# Editing a minibinder against a Bacillaceae transposase

The target is a transposase from Bacillaceae, or possibly one domain of it.

Target sequence: MPYHKNKMAAFEAAQNGMRKVTDVYVNLQAMKHDPEFGREVKRFWEEINEAYQQVENADEVASEHQREQLSEFRETLKQYVSELNEYNDLR

Starting minibinder sequence: DRRAVQLLRYLVRAVRRLREAPPGSAAARFAQREIQASIRLLARRIDPDVFKRLVREALPSREDEDDVMREFEREAERARERDR

The predicted pose of the binder on its target:
Amino acid sequence: MPYHKNKMAAFEAAQNGMRKVTDVYVNLQAMKHDPEFGREVKRFWEEINEAYQQVENADEVASEHQREQLSEFRETLKQYVSELNEYNDLR
Amino acid sequence: DRRAVQLLRYLVRAVRRLREAPPGSAAARFAQREIQASIRLLARRIDPDVFKRLVREALPSREDEDDVMREFEREAERARERDR
């Protein structure tokens, strides 16, 4: 039971992290002309980093099925990083 | 509230993307996440009765309508408790 519950808890944490990142992503789409846009872009970066960490933690204990889902989370985070480069003034 | 209007439009488009995506595809799963995020954000901004009326008018499928409403009500309750 503890082993099984640890796998579920780690995977749930990764799901929660992805949920938070996606919330910020969607919010950014609705606020492109908002004066707080830059602050929300910074939040997007912070949530991406946290989600990557949570995915890494879950991957350490994941089942084969969970690993497929975690791989998809990584692909989504990669897409968000690409979006971040368009928002962020790297200059 | 301009933000709520834009979030609602985004929600409707995400539902359409889900319907158009190949079943079981990554695009379908991403659209589902976009839908859920839109609902969470809207639940913090608008009244459940207003949202119910708007969703009923905007979404083409009763199945989608029922799922969206169930999630909205859950998220609206969480937002009310957070504001305490």
């Amino acid at each position: 039971m503890p082993y099984h519950k640890n796998k579920m808890a780690a995977f749930e944490a990764a799901q929660n992290g992805m949920r938070k990142v996606t919330d910020v992503y969607v919010n950014l789409q609705a606020m492109k002309h908002d004066p707080e846009f830059g602050r929300e872009v910074k939040r997007f970066w912070e949530e991406i980093n946290e989600a990557y960490q949570q995915v890494e933690n879950a991957d350490e204990v994941a089942s084969e099925h969970q690993r497929e889902q975690l791989s998809e989370f990584r692909e989504t985070l990669k897409q968000y990083v690409s979006e971040l480069n368009e928002y962020n003034d790297l200059r | 509230d301009r933000r709520a209007v834009q979030l609602l439009r985004y929600l409707v488009r995400a539902v359409r993307r889900l319907r158009e995506a190949p079943p079981g595809s990554a695009a379908a799963r991403f659209a589902q996440r976009e839908i859920q995020a839109s609902i969470r954000l809207l639940a913090r901004r608008i009244d459940p009765d207003v949202f119910k009326r708007l969703v009923r008018e905007a979404l083409p499928s009763r199945e989608d309508e029922d799922d969206v409403m169930r999630e909205f009500e859950r998220e609206a309750e969480r937002a009310r408790e957070r504001d305490r």

Every structure and outcome described here is computed, and none has been measured.

## Round 1: Arg3Ala/Arg29Val/Glu34Gln/Leu41Tyr

Arg3Ala/Arg29Val/Glu34Gln/Leu41Tyr ranks far worse than the starting design. In the original binder, Arg3 hydrogen-bonds to target Asn27, lies against Ala30 and Met31, and forms a salt bridge with Asp34, while binder Arg29 pairs with target Glu72. Alanine and valine can make neither salt bridge, but the variant has no reliably predicted placement, and no single edit can be blamed.

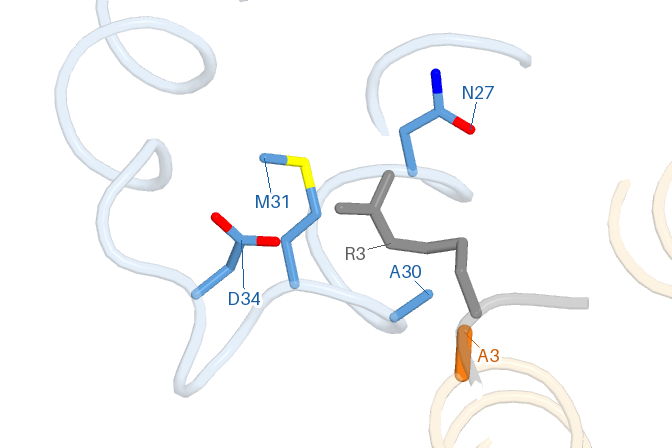
Arg3Ala beside target Asn27, Ala30, Met31 and Asp34, with the old side chain gray, the new one orange and the target's residues blue. These views use one predicted model apiece and draw its polar contacts as dashes; only those that persist from model to model count as bonds in the text.

## Round 2: Arg33Ala

Arg33Ala, in the binder's second helix, is computed to be unfavorable. Arginine and alanine both only graze target Thr22, so the contacts do not explain the loss.

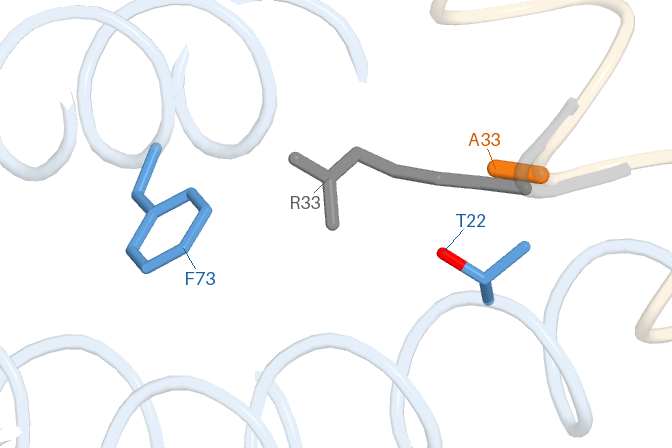
Arg33Ala near target Thr22 and Phe73.

## Round 3: Tyr10Glu/Phe30Leu

Tyr10Glu/Phe30Leu is predicted to be very harmful, and the binder can no longer be placed with confidence. Its Tyr10, in the first helix, normally covers target Val26 and Gln29, and its Phe30 rests against target Thr76 and Tyr80. Putting a charge beside the nonpolar valine is a plausible cost, although the two edits are not separated here.

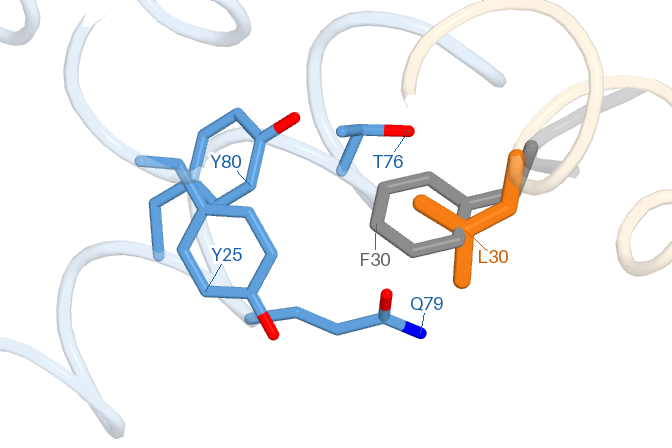
Phe30Leu, overlaid on the earlier design's pose, with target Tyr25, Thr76, Gln79 and Tyr80.

## Round 4: Leu41Met

Leu41Met alone ranks far worse. The binder's leucine, in the second helix, fits against target Val26 and Asn27, whereas the methionine variant yields no dependable complex. Both side chains are hydrophobic, which suggests that shape matters here and that a longer, more flexible chain suits the site poorly.

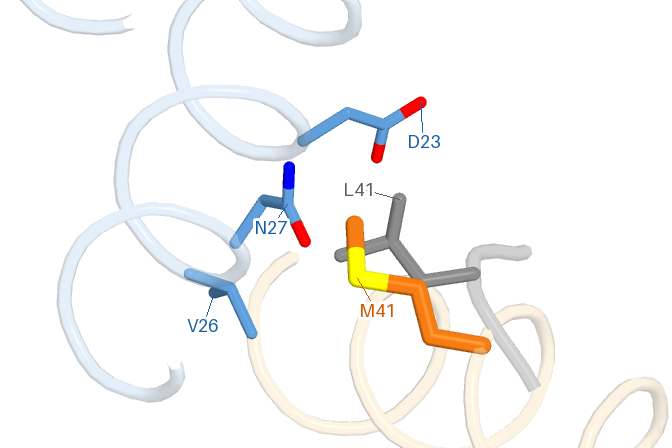
Leu41Met beside target Asp23, Val26 and Asn27.

## Round 5: Ser38Ala

Ser38Ala is computed to be favorable and gives a new best design so far. Both binder residues make only slight contact with target Val26, so no new interaction accounts for the gain. Alanine may help by stabilizing the second helix, or by removing a hydroxyl from beside a nonpolar group.

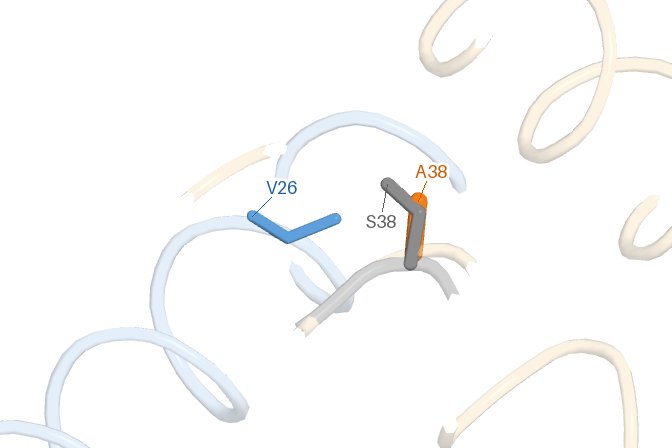
Ser38Ala next to target Val26.

## Round 6: Arg3Asp/Gln6Ser

Arg3Asp/Gln6Ser ranks far below the best design so far, which now contains Ala38. Binder Ser6 still meets target Ala30, as glutamine did. Binder Asp3, however, loses the arginine's contacts and sets a negative charge near target Asp34, making repulsion in place of a salt bridge the likelier cause. Binder Arg29 also stops lying against target Glu72.

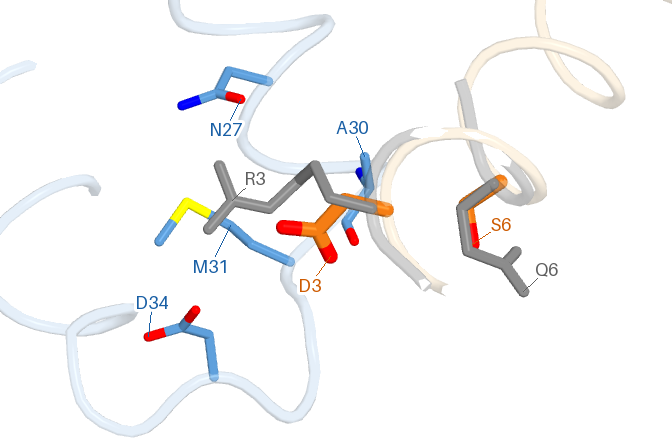
Arg3Asp and Gln6Ser with target Asn27, Ala30, Met31 and Asp34.

## Round 7: Glu34Gln

Glu34Gln, by itself, is predicted to be harmful. This second-helix position of the binder brushes target Tyr25 and Val26 with either side chain. Removing the charge brings no new interaction, and the contacts leave the decline unexplained.

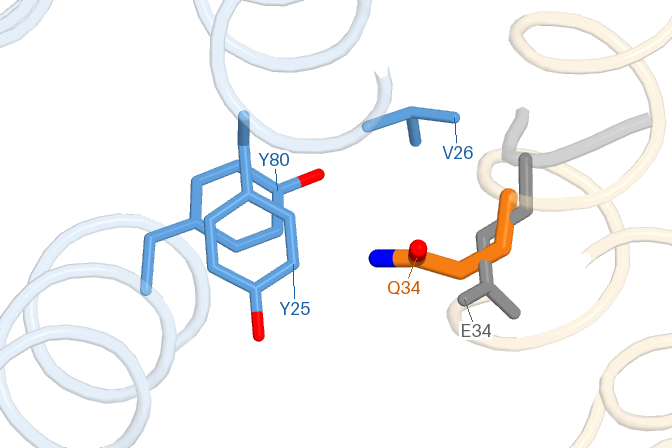
Glu34Gln near target Tyr25, Val26 and Tyr80.

## Round 8: Phe30Leu/Glu34His

Phe30Leu/Glu34His ranks better, and both edits are carried forward. Binder Phe30 had been lying against target Tyr25, Thr76 and Tyr80, whereas the smaller leucine only skims Thr76, Gln79 and Tyr80. Binder His34 gains a hydrogen bond to target Tyr80 that glutamate lacked. That bond may outweigh the lost packing, or leucine may make room for the histidine ring, so the credit belongs to the pair.

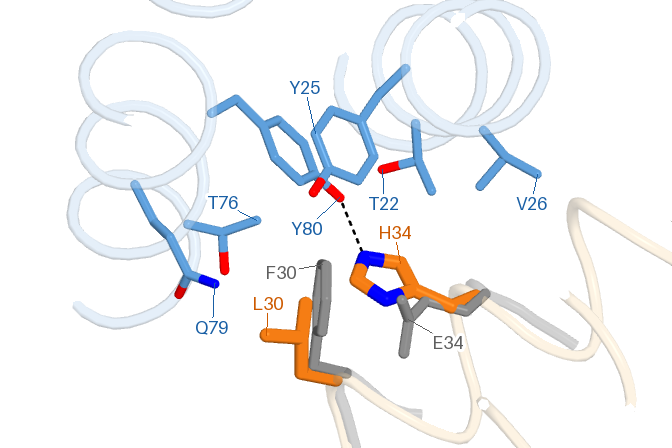
Phe30Leu and Glu34His among target Thr22, Tyr25, Val26, Thr76, Gln79 and Tyr80.

## Round 9: His34Phe/Leu41Gln

His34Phe/Leu41Gln is computed to be strongly unfavorable. Binder Phe34 settles against target Thr22, Tyr25 and Tyr80 but cannot keep histidine's hydrogen bond. Binder Gln41 trades leucine's close fit for light contact with target Asp23 and Asn27, and binder Arg3 loses its hydrogen bond to that asparagine. The added aromatic packing appears not to repay these losses.

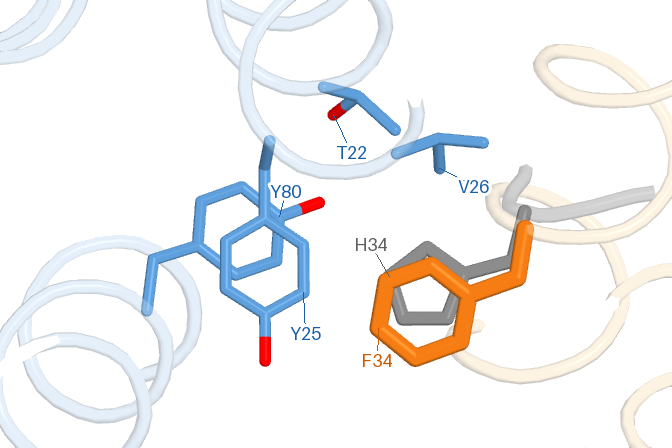
His34Phe with target Thr22, Tyr25, Val26 and Tyr80.

## Round 10: Ala37Pro

Ala37Pro ranks far worse. Proline retains the binder's contacts with target Thr22, Asp23 and Val26, and binder Arg33 even gains packing against target Thr22 and Thr76 and a hydrogen bond to the latter. The explanation probably lies in the backbone, since proline lacks the amide hydrogen needed in the middle of a helix.

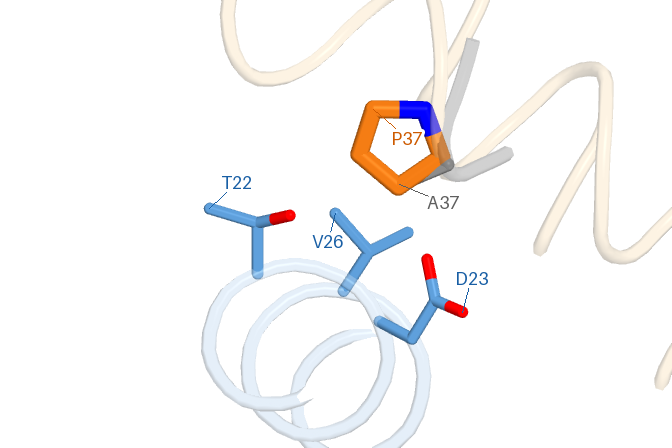
Ala37Pro facing target Thr22, Asp23 and Val26.

## Round 11: Gln6Asp/Arg40Glu

Gln6Asp/Arg40Glu is predicted to do substantial harm. Binder position 6 keeps its contact with target Ala30. Binder Arg40, in the second helix, had formed a salt bridge with target Asp23 while lying along target Arg19, despite their shared charge. Glutamate loses both interactions and confronts Asp23 with another negative charge, suggesting that the aspartate decides which charge suits this position.

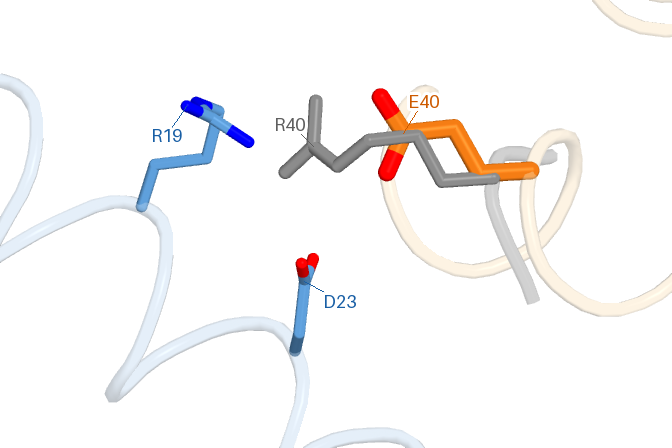
Arg40Glu beside target Arg19 and Asp23.

## Round 12: Arg2Gln/Gln6Phe/Tyr10Trp/His34Ile

Arg2Gln/Gln6Phe/Tyr10Trp/His34Ile ranks far worse, with no trustworthy arrangement of the two chains. Binder Arg2 had no lasting contact to lose, but the edits at 6 and 10 add bulk over target Val26, Gln29 and Ala30, and isoleucine cannot hydrogen-bond to target Tyr80. Crowding, the missing bond or both could be responsible.

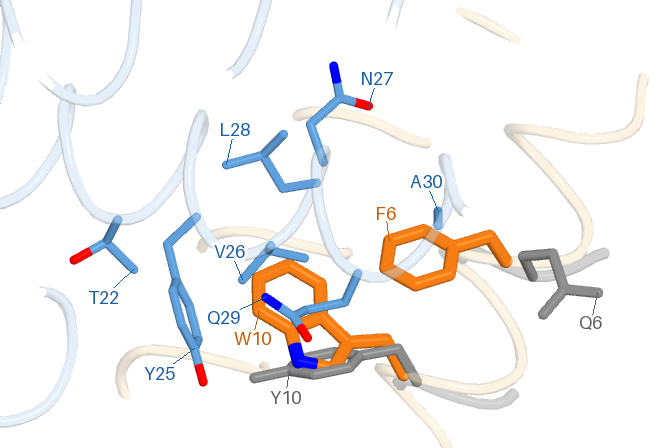
Tyr10Trp and Gln6Phe, overlaid on the earlier design's pose, with target Thr22, Tyr25 and Val26 through Ala30.

## Round 13: Gln6Asn/Ala38Tyr

Gln6Asn/Ala38Tyr is computed to be highly unfavorable. Binder Asn6 adds a hydrogen bond to the backbone of target Ala30, and binder Tyr38 presses on target Val26 and hydrogen-bonds to Gln29. Binder Tyr10 gains a bond to the Gln29 backbone but loses its hold on Val26. The large new ring may displace Tyr10, at a cost the extra bonds do not cover.

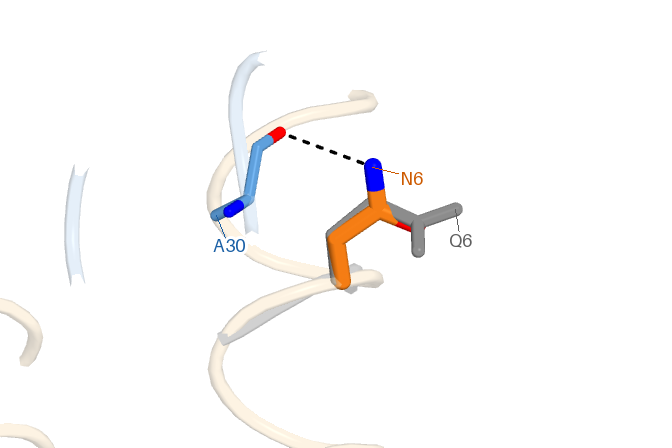
Gln6Asn next to target Ala30.

## Round 14: Gln6Tyr

Gln6Tyr is predicted to be harmless but no improvement, and it is not kept. The binder's tyrosine rests on target Ala30 just as glutamine does. This tolerance hints that the earlier losses involving position 6 owed more to the accompanying edits, though those substitutions are not tested alone.

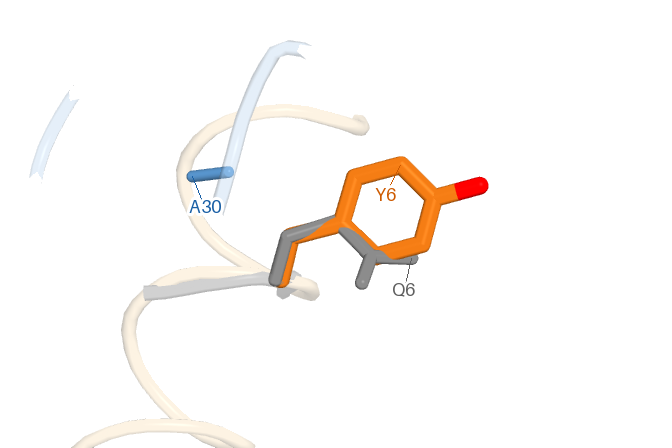
Gln6Tyr next to target Ala30.

## Round 15: Ala26Tyr/His34Met

Ala26Tyr/His34Met ranks worse. Where binder Ala26 hardly reached target Glu72, tyrosine lies against Glu72 and Glu75 and hydrogen-bonds to Thr76. Binder Met34 fits against target Thr22, Tyr25 and Tyr80 without histidine's hydrogen bond, and binder Ala37 loses contact with target Asp23. As in round 9, exchanging the bond to Tyr80 for nonpolar contact accompanies a decline.

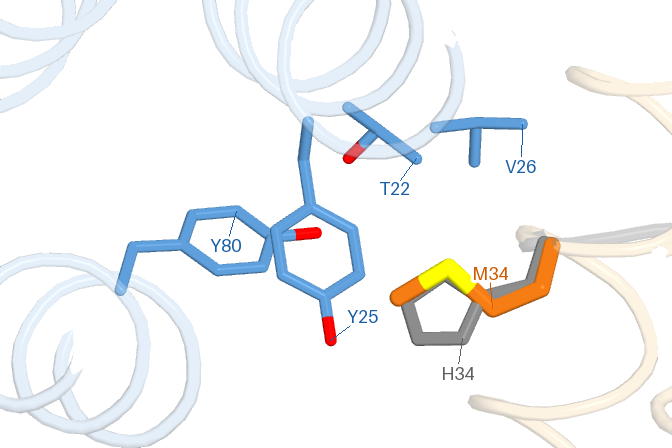
His34Met with target Thr22, Tyr25, Val26 and Tyr80.

## Round 16: Leu7Met/Ala26Pro/Leu41Val/Arg44Glu

Leu7Met/Ala26Pro/Leu41Val/Arg44Glu is computed to be unfavorable. Binder Met7 reaches target Val26 as well as Ala30, while positions 26 and 44 change no contacts. The shorter binder Val41 leaves target Val26 and only grazes Asn27. Binder Arg3 also loses its bond to target Asn27, and binder Ala37 its contact with target Thr22 and Asp23, so an underfilled position 41 may loosen the surrounding interface.

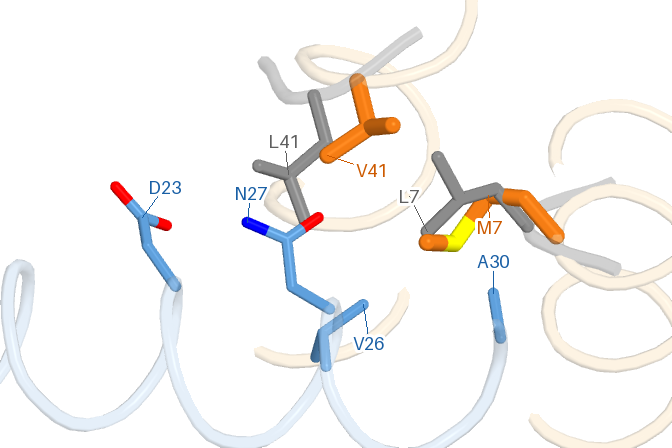
Leu7Met and Leu41Val with target Asp23, Val26, Asn27 and Ala30.

## Round 17: Val5Glu/Ala26Gly/Ala27Pro/Asp83Arg

Val5Glu/Ala26Gly/Ala27Pro/Asp83Arg ranks about level with the best design so far and is not adopted. Binder positions 5, 27 and 83 have no persistent target contact, and position 26 remains at the fringe of target Glu72. Proline is probably tolerated at 27, unlike at 37, because it falls near the beginning of the helix.

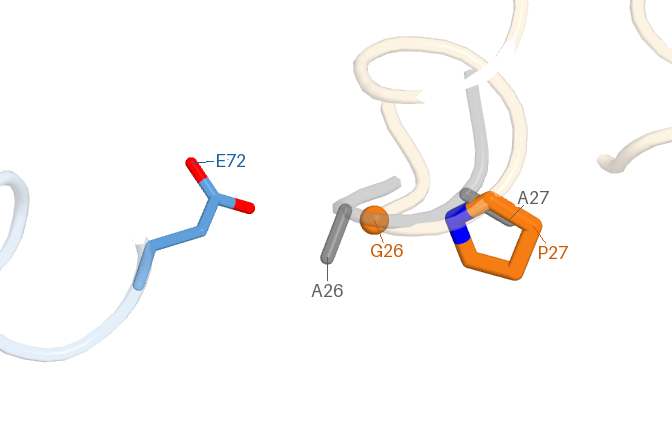
Ala26Gly and Ala27Pro near target Glu72.

## Round 18: Arg33Ala/Leu41His/Glu65Gln/Glu71Gln

Arg33Ala/Leu41His/Glu65Gln/Glu71Gln is predicted to be helpful, and all four edits are kept. Binder His41 preserves leucine's contacts with target Val26 and Asn27, and also lies against Asp23 and hydrogen-bonds to its backbone, although binder Ala37 loses touch with that aspartate. Binder Ala33, unfavorable alone in round 2, gives up a faint contact with target Phe73, and the two glutamines sit away from the target in the fourth helix. Histidine is thus the most plausible source of the gain, though no variant isolates it.

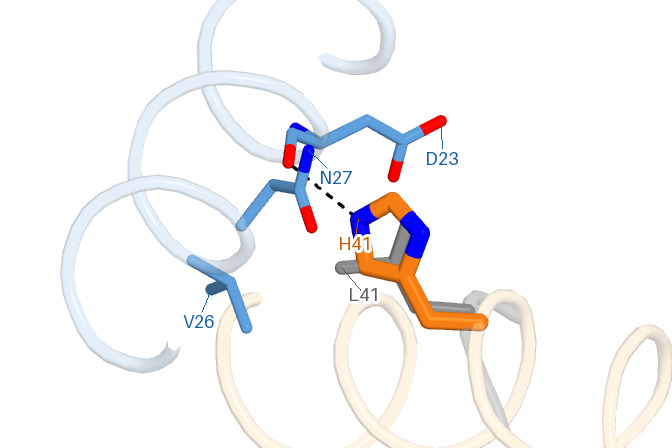
Leu41His beside target Asp23, Val26 and Asn27.

## Round 19: Tyr10Trp

Tyr10Trp ranks worse than the best design so far, that of round 18. The binder's tryptophan keeps tyrosine's contacts with target Val26 and Gln29 and extends to Tyr25, but binder His34 no longer lies against Val26. The larger ring may intrude on its neighbor's space.

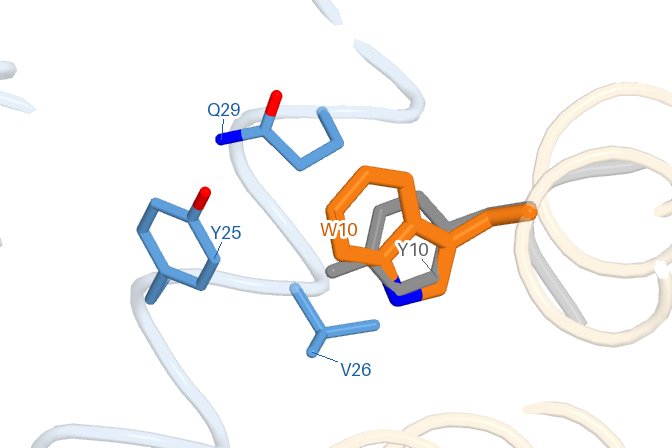
Tyr10Trp with target Tyr25, Val26 and Gln29.

## The final design and what the target wants

The best design overall comes from round 18 and ranks far better than the start, with a confidently predicted interface. It carries Phe30Leu/Arg33Ala/Glu34His/Ser38Ala/Leu41His/Glu65Gln/Glu71Gln.

Final sequence: DRRAVQLLRYLVRAVRRLREAPPGSAAARLAQAHIQAAIRHLARRIDPDVFKRLVREALPSREDQDDVMRQFEREAERARERDR

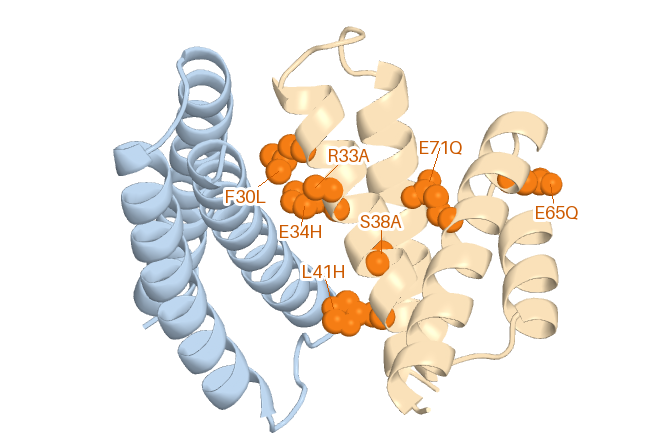
The whole final complex, with the target pale blue, the binder pale orange and the side chains that differ from the start as orange spheres.

The predictions favor a binder whose first two helices cover the target's surface around Val26 and Ala30, flanked by arginines that meet acidic residues. Binder Arg3 pairs with target Asp34, Arg29 with Glu72, and Arg40 with Asp23. Between them, the favored binder has leucine at 7 against target Ala30, tyrosine at 10 over target Val26 and Gln29, and small, helix-forming alanines at 37 and 38. Position 6 accepts glutamine or tyrosine.

At binder positions 34 and 41, the best-ranked design uses compact rings that both pack and hydrogen-bond: His34, accompanied by Leu30, bonds to target Tyr80, and His41 to the backbone of target Asp23. Each histidine is supported only in combination with other edits.

The predictions argue against proline at binder position 37, methionine at 41, tryptophan at 10 and glutamine at 34. On the evidence of combined edits, they also disfavor acidic residues at 3 and 40, nonpolar replacements for His34, and bulk at 38. Added contacts appear to be worth little when they displace those already holding the binder against the target.